Designing a nanobody against an archaeal RelE/ParE toxin

A helix-borne tryptophan is the landmark of the site this nanobody faces, an aromatic patch beside a strand and a charged loop. The target is an archaeal type II toxin-antitoxin toxin of the RelE/ParE family, or possibly one domain of it. Every structure here is a model, and each verdict on binding is a prediction from that model, with nothing measured.

Target: MIYTLIFRENWDRYFSKMDRMTQERIWKKIMQLKNEGSYRGLRYGVNLCVVEVGQHRICFSVDEKQKTKKIYFIGDHKEYEKWYMSF

Starting nanobody: QVQLVESGGGLVQAGGSLRLSCAASGSILSKYMTGWYRQAPGKQRELVAAIIRSGIPGYADSVKGRFTISRDNAKNTVYLQMNSLKPGDTAVYYCNLNYSTPFSDTLYWGQGTQVTVSS

A model of the two together, with the target as the first chain:
Amino acid sequence: MIYTLIFRENWDRYFSKMDRMTQERIWKKIMQLKNEGSYRGLRYGVNLCVVEVGQHRICFSVDEKQKTKKIYFIGDHKEYEKWYMSF
Amino acid sequence: QVQLVESGGGLVQAGGSLRLSCAASGSILSKYMTGWYRQAPGKQRELVAAIIRSGIPGYADSVKGRFTISRDNAKNTVYLQMNSLKPGDTAVYYCNLNYSTPFSDTLYWGQGTQVTVSS
């Protein structure tokens, strides 16, 4: 099962500032987000999933009808907490 | 409205190279996440390479080291340089622009260009 990746505005706010090795590790994980899978939810009632790469989190949604995954956020633990609190 | 035109596909022997182009009109390409997808017969369309707004590229494992995505902002065009081609690279290749806001998802596809790699 292959999904189209969609990228939300400002998804790369912190990603663009990371060192190249960290960017490559995260990008590899992003490119692996092609399967259906069961993912940890961000919180109850919110249609967002989270996966981790070391100290970083990738937050995304899945649309099974359109076969898309939308990347909302990538950042470290502190950046994730700031982003999460802005909800 | 945005239009995307792919070109550069064709028939090539294994080990050969092709350069795909995707020319955008109706908007500035660098505003978007730009990607190349491919779809082989009987398979789902898959992301092969992407370039983010800042110019950082990313690749699927199956093409890493062989394919290079690049962007020429002056020509409003994104490229996919494909080297060391294998029969398994045979597919229709599509360029894609996407940008998502709280108000709308913007997703544009080209018509595709056929790449055929003979053994």
């Amino acid at each position: 099962m292959i999904y189209t990746l969609i990228f939300r505005e400002n998804w790369d706010r912190y990603f663009s500032k990371m060192d190249r090795m960290t960017q490559e590790r995260i990008w590899k994980k992003i490119m692996q987000l092609k399967n259906e899978g069961s993912y940890r939810g961000l919180r109850y009632g919110v249609n967002l999933c989270v996966v981790e790469v070391g100290q970083h989190r990738i937050c995304f949604s899945v649309d099974e009808k359109q076969k898309t995954k939308k990347i909302y956020f990538i950042g470290d633990h502190k950046e994730y907490e700031k982003w999460y609190m802005s909800f | 409205q945005v239009q995307l035109v792919e070109s550069g596909g064709g028939l090539v022997q294994a080990g050969g190279s092709l350069r795909l182009s995707c020319a955008a009109s109706g908007s500035i390409l660098s505003k978007y996440m730009t990607g190349w997808y491919r779809q082989a017969p009987g398979k789902q369309r898959e992301l092969v390479a992407a370039i983010i707004r800042s110019g950082i590229p990313g690749y699927a494992d199956s093409v890493k080291g062989r394919f290079t995505i690049s962007r020429d902002n002056a020509k409003n065009t994104v490229y996919l340089q494909m080297n060391s081609l294998k029969p398994g690279d045979t597919a229709v290749y599509y360029c894609n622009l996407n940008y998502s806001t709280p108000f709308s998802d913007t997703l544009y596809w080209g018509q595709g260009t056929q790449v055929t790699v003979s053994s």

Numbering runs sequentially along each chain, without an antibody scheme. The landmark is the target's Trp27, initially touched by the binder's Met33, Ala50 and Pro57. The nanobody's framework lies along the strand around target Leu5, while CDR3 meets target Arg8, Glu9 and Lys70. All mutations are in the binder, and each variant is built on and compared with the best design so far, the template.

Versus the starting design, Y59F is predicted to bind better. This CDR2 tyrosine only grazes the target's Trp27 and Met31, and phenylalanine grazes just Met31. Dropping a hydroxyl may suit these greasy neighbors, but the contacts offer no clear explanation. Phe59 joins the template.

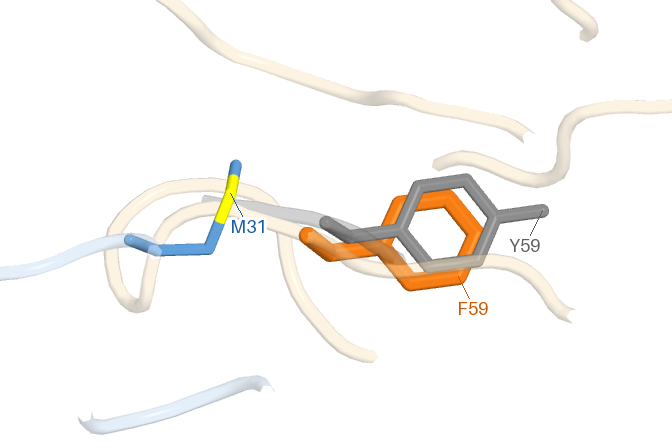
Y59F beside target Met31, with the old side chain in gray, the new one in orange and the target in blue. Throughout, dashed lines are the polar contacts of just the one model drawn; some don't hold up in repeat predictions, and the text doesn't count them.

If S54T and Y99V go in, the template is expected to be outperformed. Position 54 in CDR2 brushes target Ser16 either way. In CDR3, valine gives up the tyrosine's hydrogen bond and packing with target Glu9. Some backbone hydrogen bonds also go, while the binder's Met33, Ile56 and Asn98 gain contact with target Trp11, Ser16 and Phe7, respectively. That packing may compensate, though neither mutation can take sole credit. Both are carried forward.

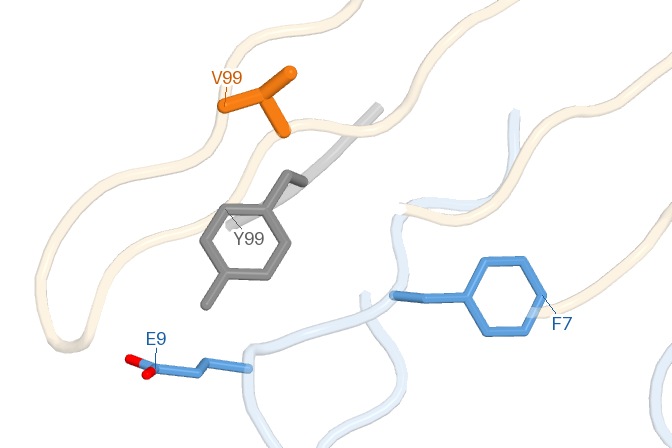
Y99V with target Phe7 and Glu9.

The CDR3 pair T101E and D105E leaves predicted affinity about as it is. Position 101 loses its backbone hydrogen bond to target Arg8, but Glu105 keeps the aspartate's salt bridges to target Arg8 and Lys70. A longer acid seems able to do the same job. The template stays.

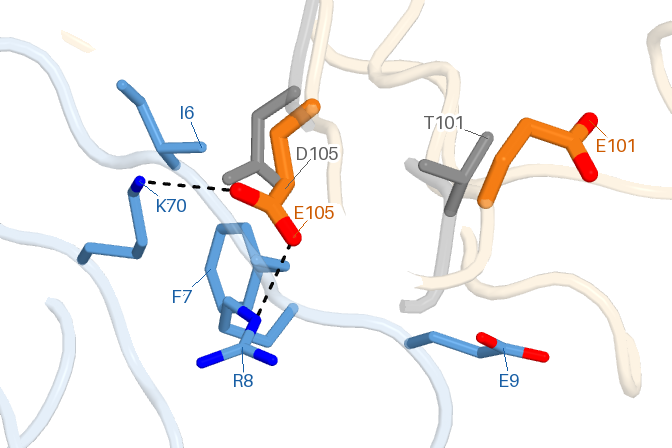
D105E and T101E with target Ile6, Arg8, Glu9 and Lys70.

The way I read the prediction, S100W is a large loss for binding. Ser100 in CDR3 hydrogen-bonds to the backbone of target Phe7 and Glu9. Tryptophan still touches target Arg8 and Glu9 but loses those bonds, and the binder's next two residues lose theirs to Arg8. The bulky ring probably disturbs a close polar fit.

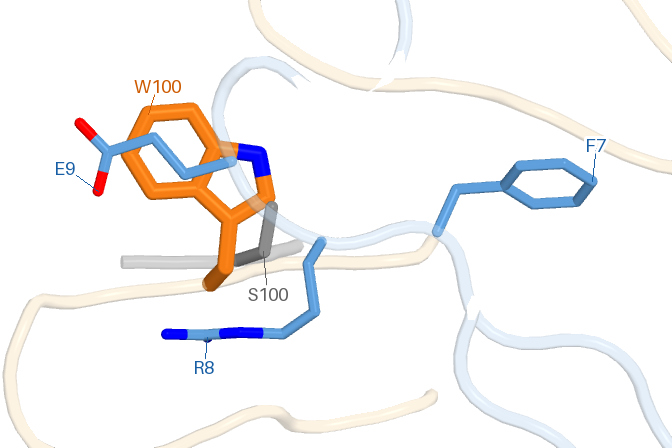
S100W with target Phe7, Arg8 and Glu9.

Here's what P102K does in the model: it keeps affinity roughly unchanged. This CDR3 position retains its backbone hydrogen bond to target Arg8 and trades packing against target Glu9 for another backbone bond. Such bonds need no particular side chain, which may explain the tolerance. Pro102 stays.

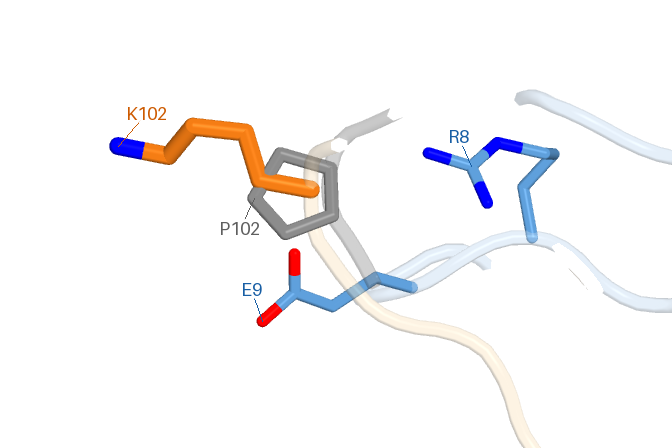
P102K with target Arg8 and Glu9.

G58E with N98L is expected to lower affinity sharply. In the template, CDR2's Gly58 lies near target Trp27 and Met31, and CDR3's Asn98 hydrogen-bonds to the backbone of target Phe7. The variant cannot be placed reliably, so its contacts are unknown. A charge beside a greasy patch could be to blame, as could a leucine unable to make the asparagine's bond.

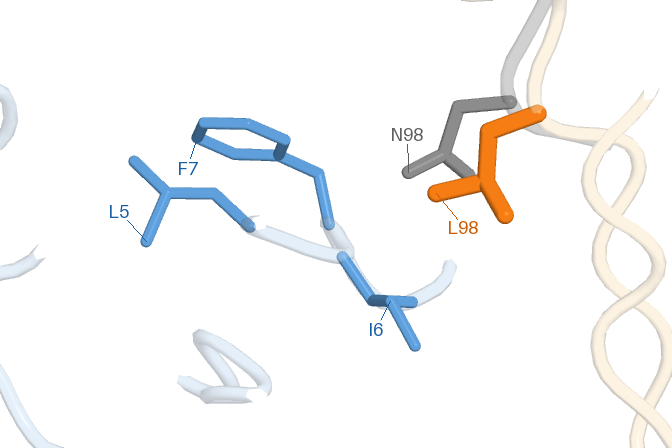
N98L, laid onto the earlier design's pose, with target Leu5, Ile6 and Phe7.

Versus the template, T54H with G58W is predicted to bind far worse. Both CDR2 residues make firmer contact than before, His54 with target Ser16 and Trp58 with target Trp27. Yet the framework's Tyr37 and Gln44 lose contacts with target Ile2, Thr4 and Leu5. The added bulk may lever the nanobody away from the strand.

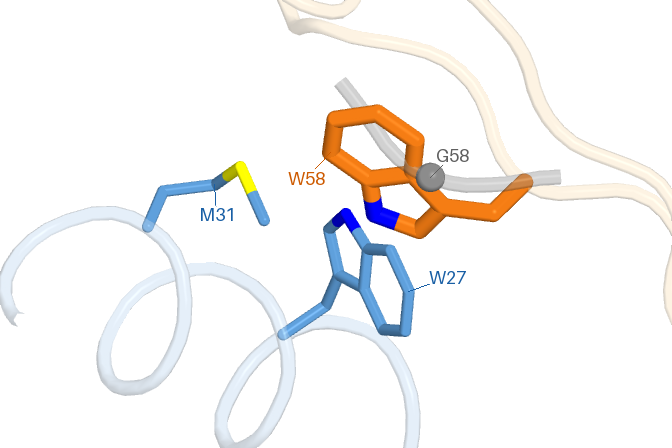
G58W with target Trp27 and Met31.

If M33Y and F103Y go in, the template should remain the better binder, by prediction. Met33 in CDR1 reaches target Phe7, Trp11 and Trp27, whereas tyrosine misses Trp11. Position 103 in CDR3 only skims target Arg8 in either form. Flexible methionine may fit among the rings better, though the pair leaves this untested.

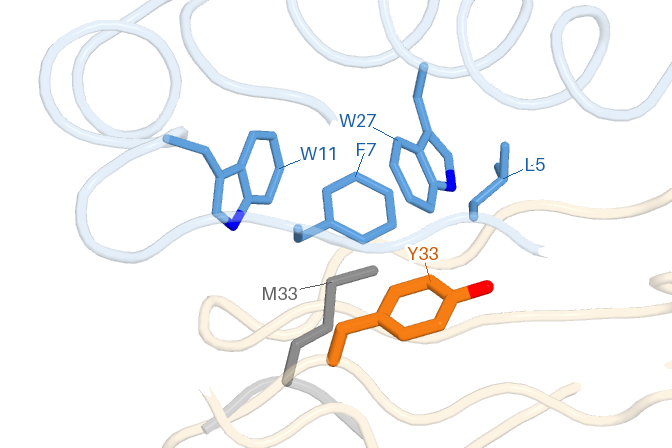
M33Y with target Leu5, Phe7, Trp11 and Trp27.

As for D105W, it greatly weakens predicted affinity. Tryptophan still lies against target Ile6, Arg8 and Lys70, but the salt bridges to the two basic residues vanish. Since glutamate was tolerated here, negative charge looks like the important property.

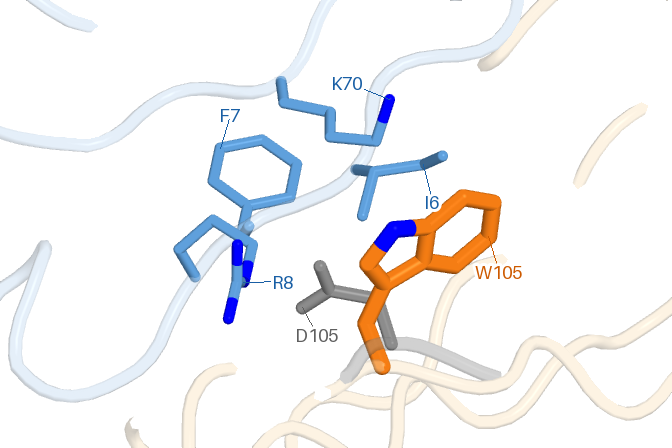
D105W with target Ile6, Phe7, Arg8 and Lys70.

As I see the model, S100T with L107V in CDR3 is a heavy loss for binding. Threonine keeps the hydrogen bond to target Glu9's backbone but loses the one to Phe7, while the shorter Val107 still touches target Ile6. The binder's Met33, Ile56 and Asn98 also lose packing. Even an extra methyl may crowd position 100, although Val107 could share the blame.

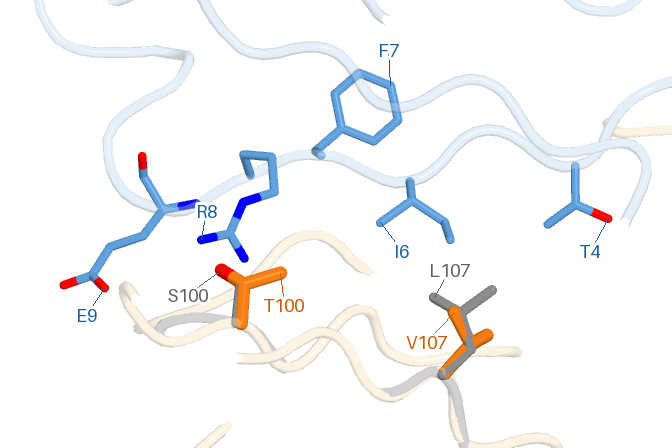
S100T and L107V with target Ile6, Phe7, Arg8 and Glu9.

Here's what I52V and S100V do together: they cut predicted affinity steeply. In CDR2, Val52 keeps target Trp11 but exchanges Phe15 for Trp27. Val100 has no hydroxyl and loses the serine's bonds to the target backbone. That fits a need for serine, without separating the two mutations.

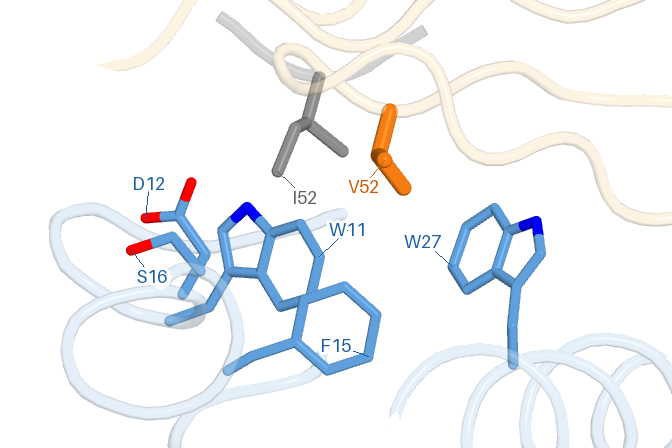
I52V with target Trp11, Phe15 and Trp27.

R53S is expected to lower affinity for the target. Arg53 in CDR2 forms a salt bridge with target Asp12, which the short, neutral serine hardly reaches. The binder's Met33 also loses target Trp11. The missing charge pair is the likeliest cause.

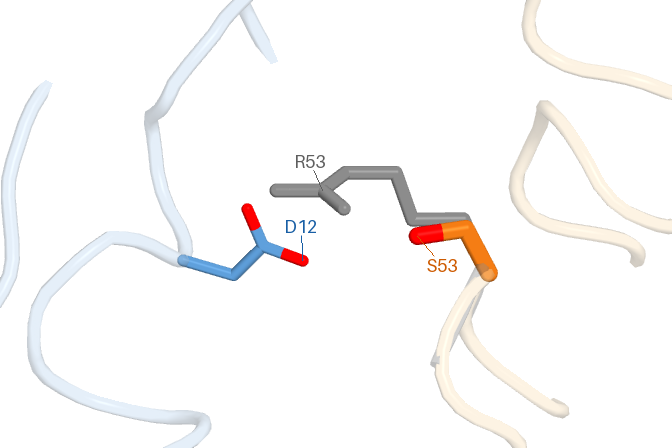
R53S with target Asp12.

Versus the template, I52F with P102T is predicted to bind much worse. Phe52 adds target Trp27 to the isoleucine's contacts with Trp11 and Phe15, but the binder's Met33 loses both tryptophans. Thr102 also loses the backbone bond to target Arg8. The new ring may displace a useful neighbor, though either mutation could be responsible.

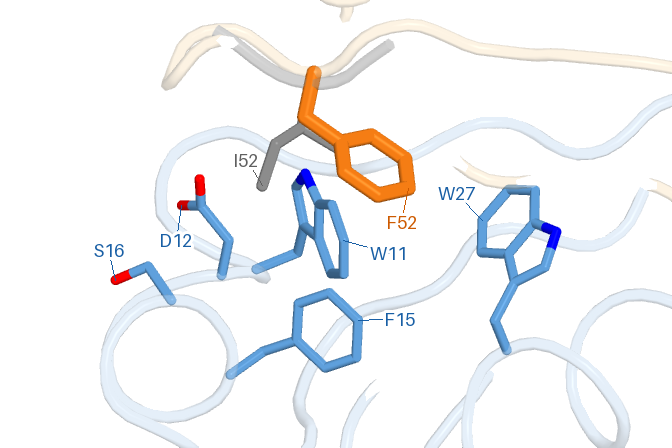
I52F with target Trp11, Phe15 and Trp27.

If S104R goes in, the template is expected to be roughly matched. This CDR3 serine scarcely meets target Arg8, and arginine finds no lasting partner, so the side chain probably contributes little. Ser104 stays.

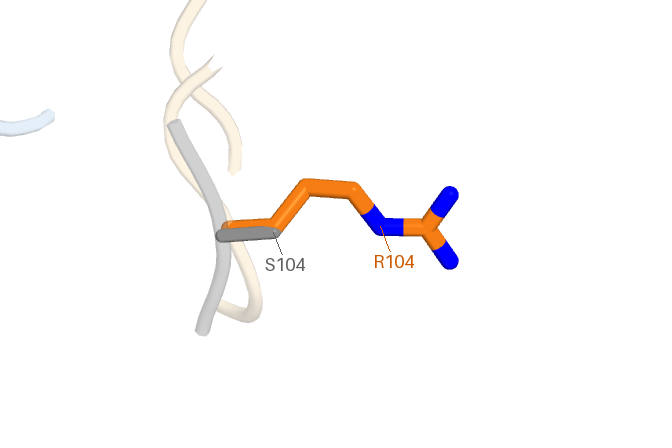
S104R, with no target residue close enough to draw.

The pair T101S and S104T leaves computed affinity about the same. Ser101 preserves the backbone hydrogen bond to target Arg8, and Thr104 adds one, to no evident benefit. These CDR3 positions seem forgiving of small polar swaps. Neither is kept.

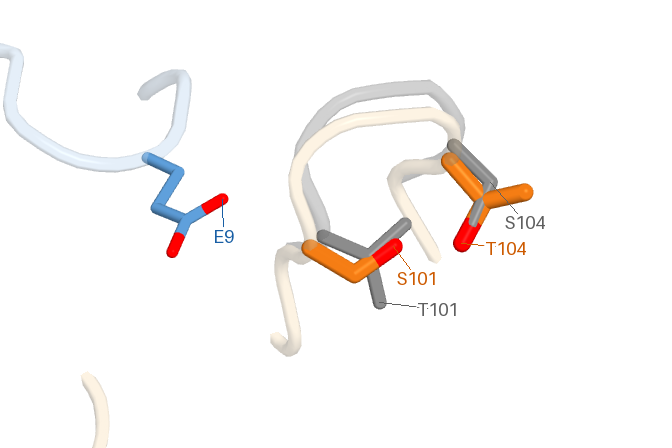
T101S and S104T with target Glu9.

To my eye, A50E with T101D is a major predicted loss for binding. The template's Ala50 in CDR2 rests against target Trp27, and its Thr101 bonds to target Arg8 through the backbone. The variant yields no trustworthy pose. Because position 101 accepted an acid earlier, I suspect the long, charged side chain beside the tryptophan.

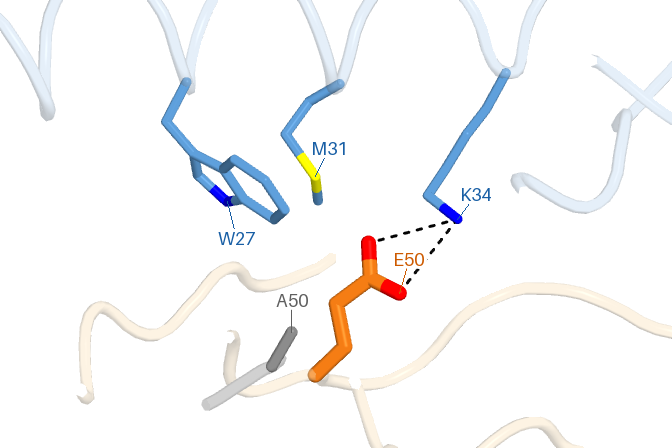
A50E with target Trp27, Met31 and Lys34.

Here's what R53Y and G58Y do to this binder: they lower modeled affinity drastically. Tyr53 replaces the salt bridge to target Asp12 with a hydrogen bond and leans on target Trp11 and Ser16, while Tyr58 meets target Met31. The pose shifts, and the framework's Tyr37 loses target Thr4 and Leu5. The new ring contacts apparently cannot repay those losses.

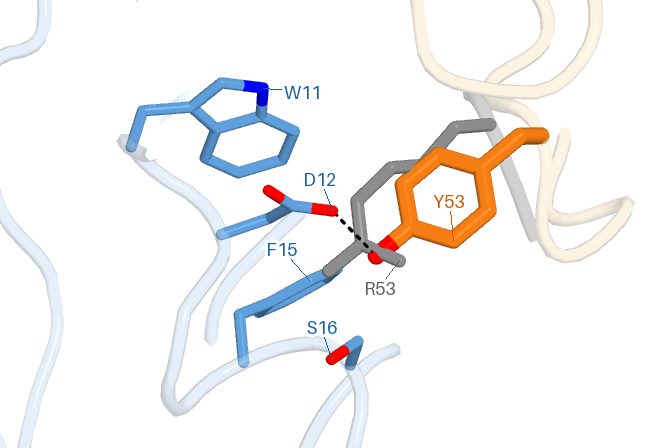
R53Y with target Trp11, Asp12 and Ser16, the old binder laid onto the new pose.

I56H with G58L in CDR2 is expected to raise affinity. His56 leaves the isoleucine's partners, target Ser16 and Gln23, and hydrogen-bonds to target Arg20. Where glycine made only glancing contact, Leu58 nestles against target Trp11, Phe15 and Trp27. The pose shifts: the binder's Met33 loses Trp27 and its Glu46 loses a salt bridge to target Lys34, while its Tyr32, Tyr37 and Gln44 gain contacts with target Glu9, Ile6 and Thr4. Leucine plausibly fills a greasy space that suits bigger rings or an acid poorly. Both mutations enter the template.

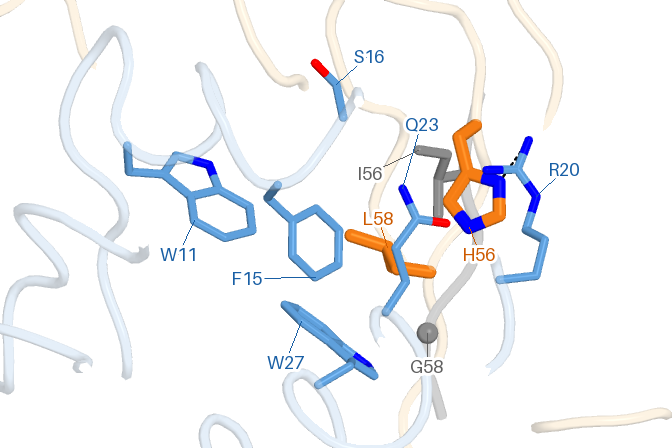
I56H and G58L with target Trp11, Phe15, Arg20 and Trp27.

Versus this template, L58G with T106E is predicted to bind far worse. Glycine abandons target Trp11 and Phe15 and only brushes Trp27, and the pose shifts again, restoring several older contacts. Position 106 in CDR3 has no consistent target partner before or after. This points to Leu58 as important, although an indirect effect of Glu106 remains possible.

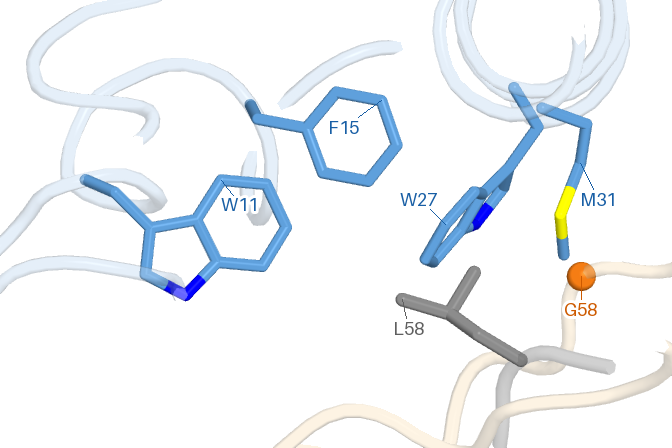
L58G with target Trp11, Phe15, Trp27 and Met31.

The best design overall carries S54T, I56H, G58L, Y59F and Y99V. It is predicted to bind far better than the start, with a confidently modeled interface.

Final nanobody: QVQLVESGGGLVQAGGSLRLSCAASGSILSKYMTGWYRQAPGKQRELVAAIIRTGHPLFADSVKGRFTISRDNAKNTVYLQMNSLKPGDTAVYYCNLNVSTPFSDTLYWGQGTQVTVSS

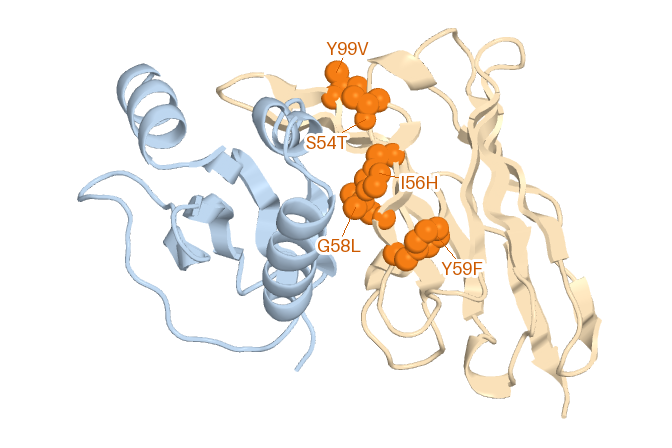
The final complex, with the target in pale blue, the binder in pale orange and side chains that differ from the start as orange spheres.

Against the target's Phe7, Trp11, Phe15 and Trp27, the predictions favor medium-sized hydrophobic side chains: the binder's Met33, Leu47, Ile52 and Leu58, with a small Ala50 and Phe59 nearby. Around that core they favor a positive binder residue at 53 for target Asp12 and an acid at 105 for target Arg8 and Lys70, with His56 meeting target Arg20. Along the target's strand and loop, they favor keeping the binder's Tyr37, Gln44, Asn98 and especially the small Ser100 as hydrogen-bond partners. Binder positions 101, 102 and 104 allow some latitude.

The predictions argue against replacing Ser100 or removing either charged anchor. With less certainty, since these changes came in pairs, they also disfavor aromatic rings at binder positions 33, 52 and 58, acids at 50 or 58, and shrinking Leu58 back to glycine.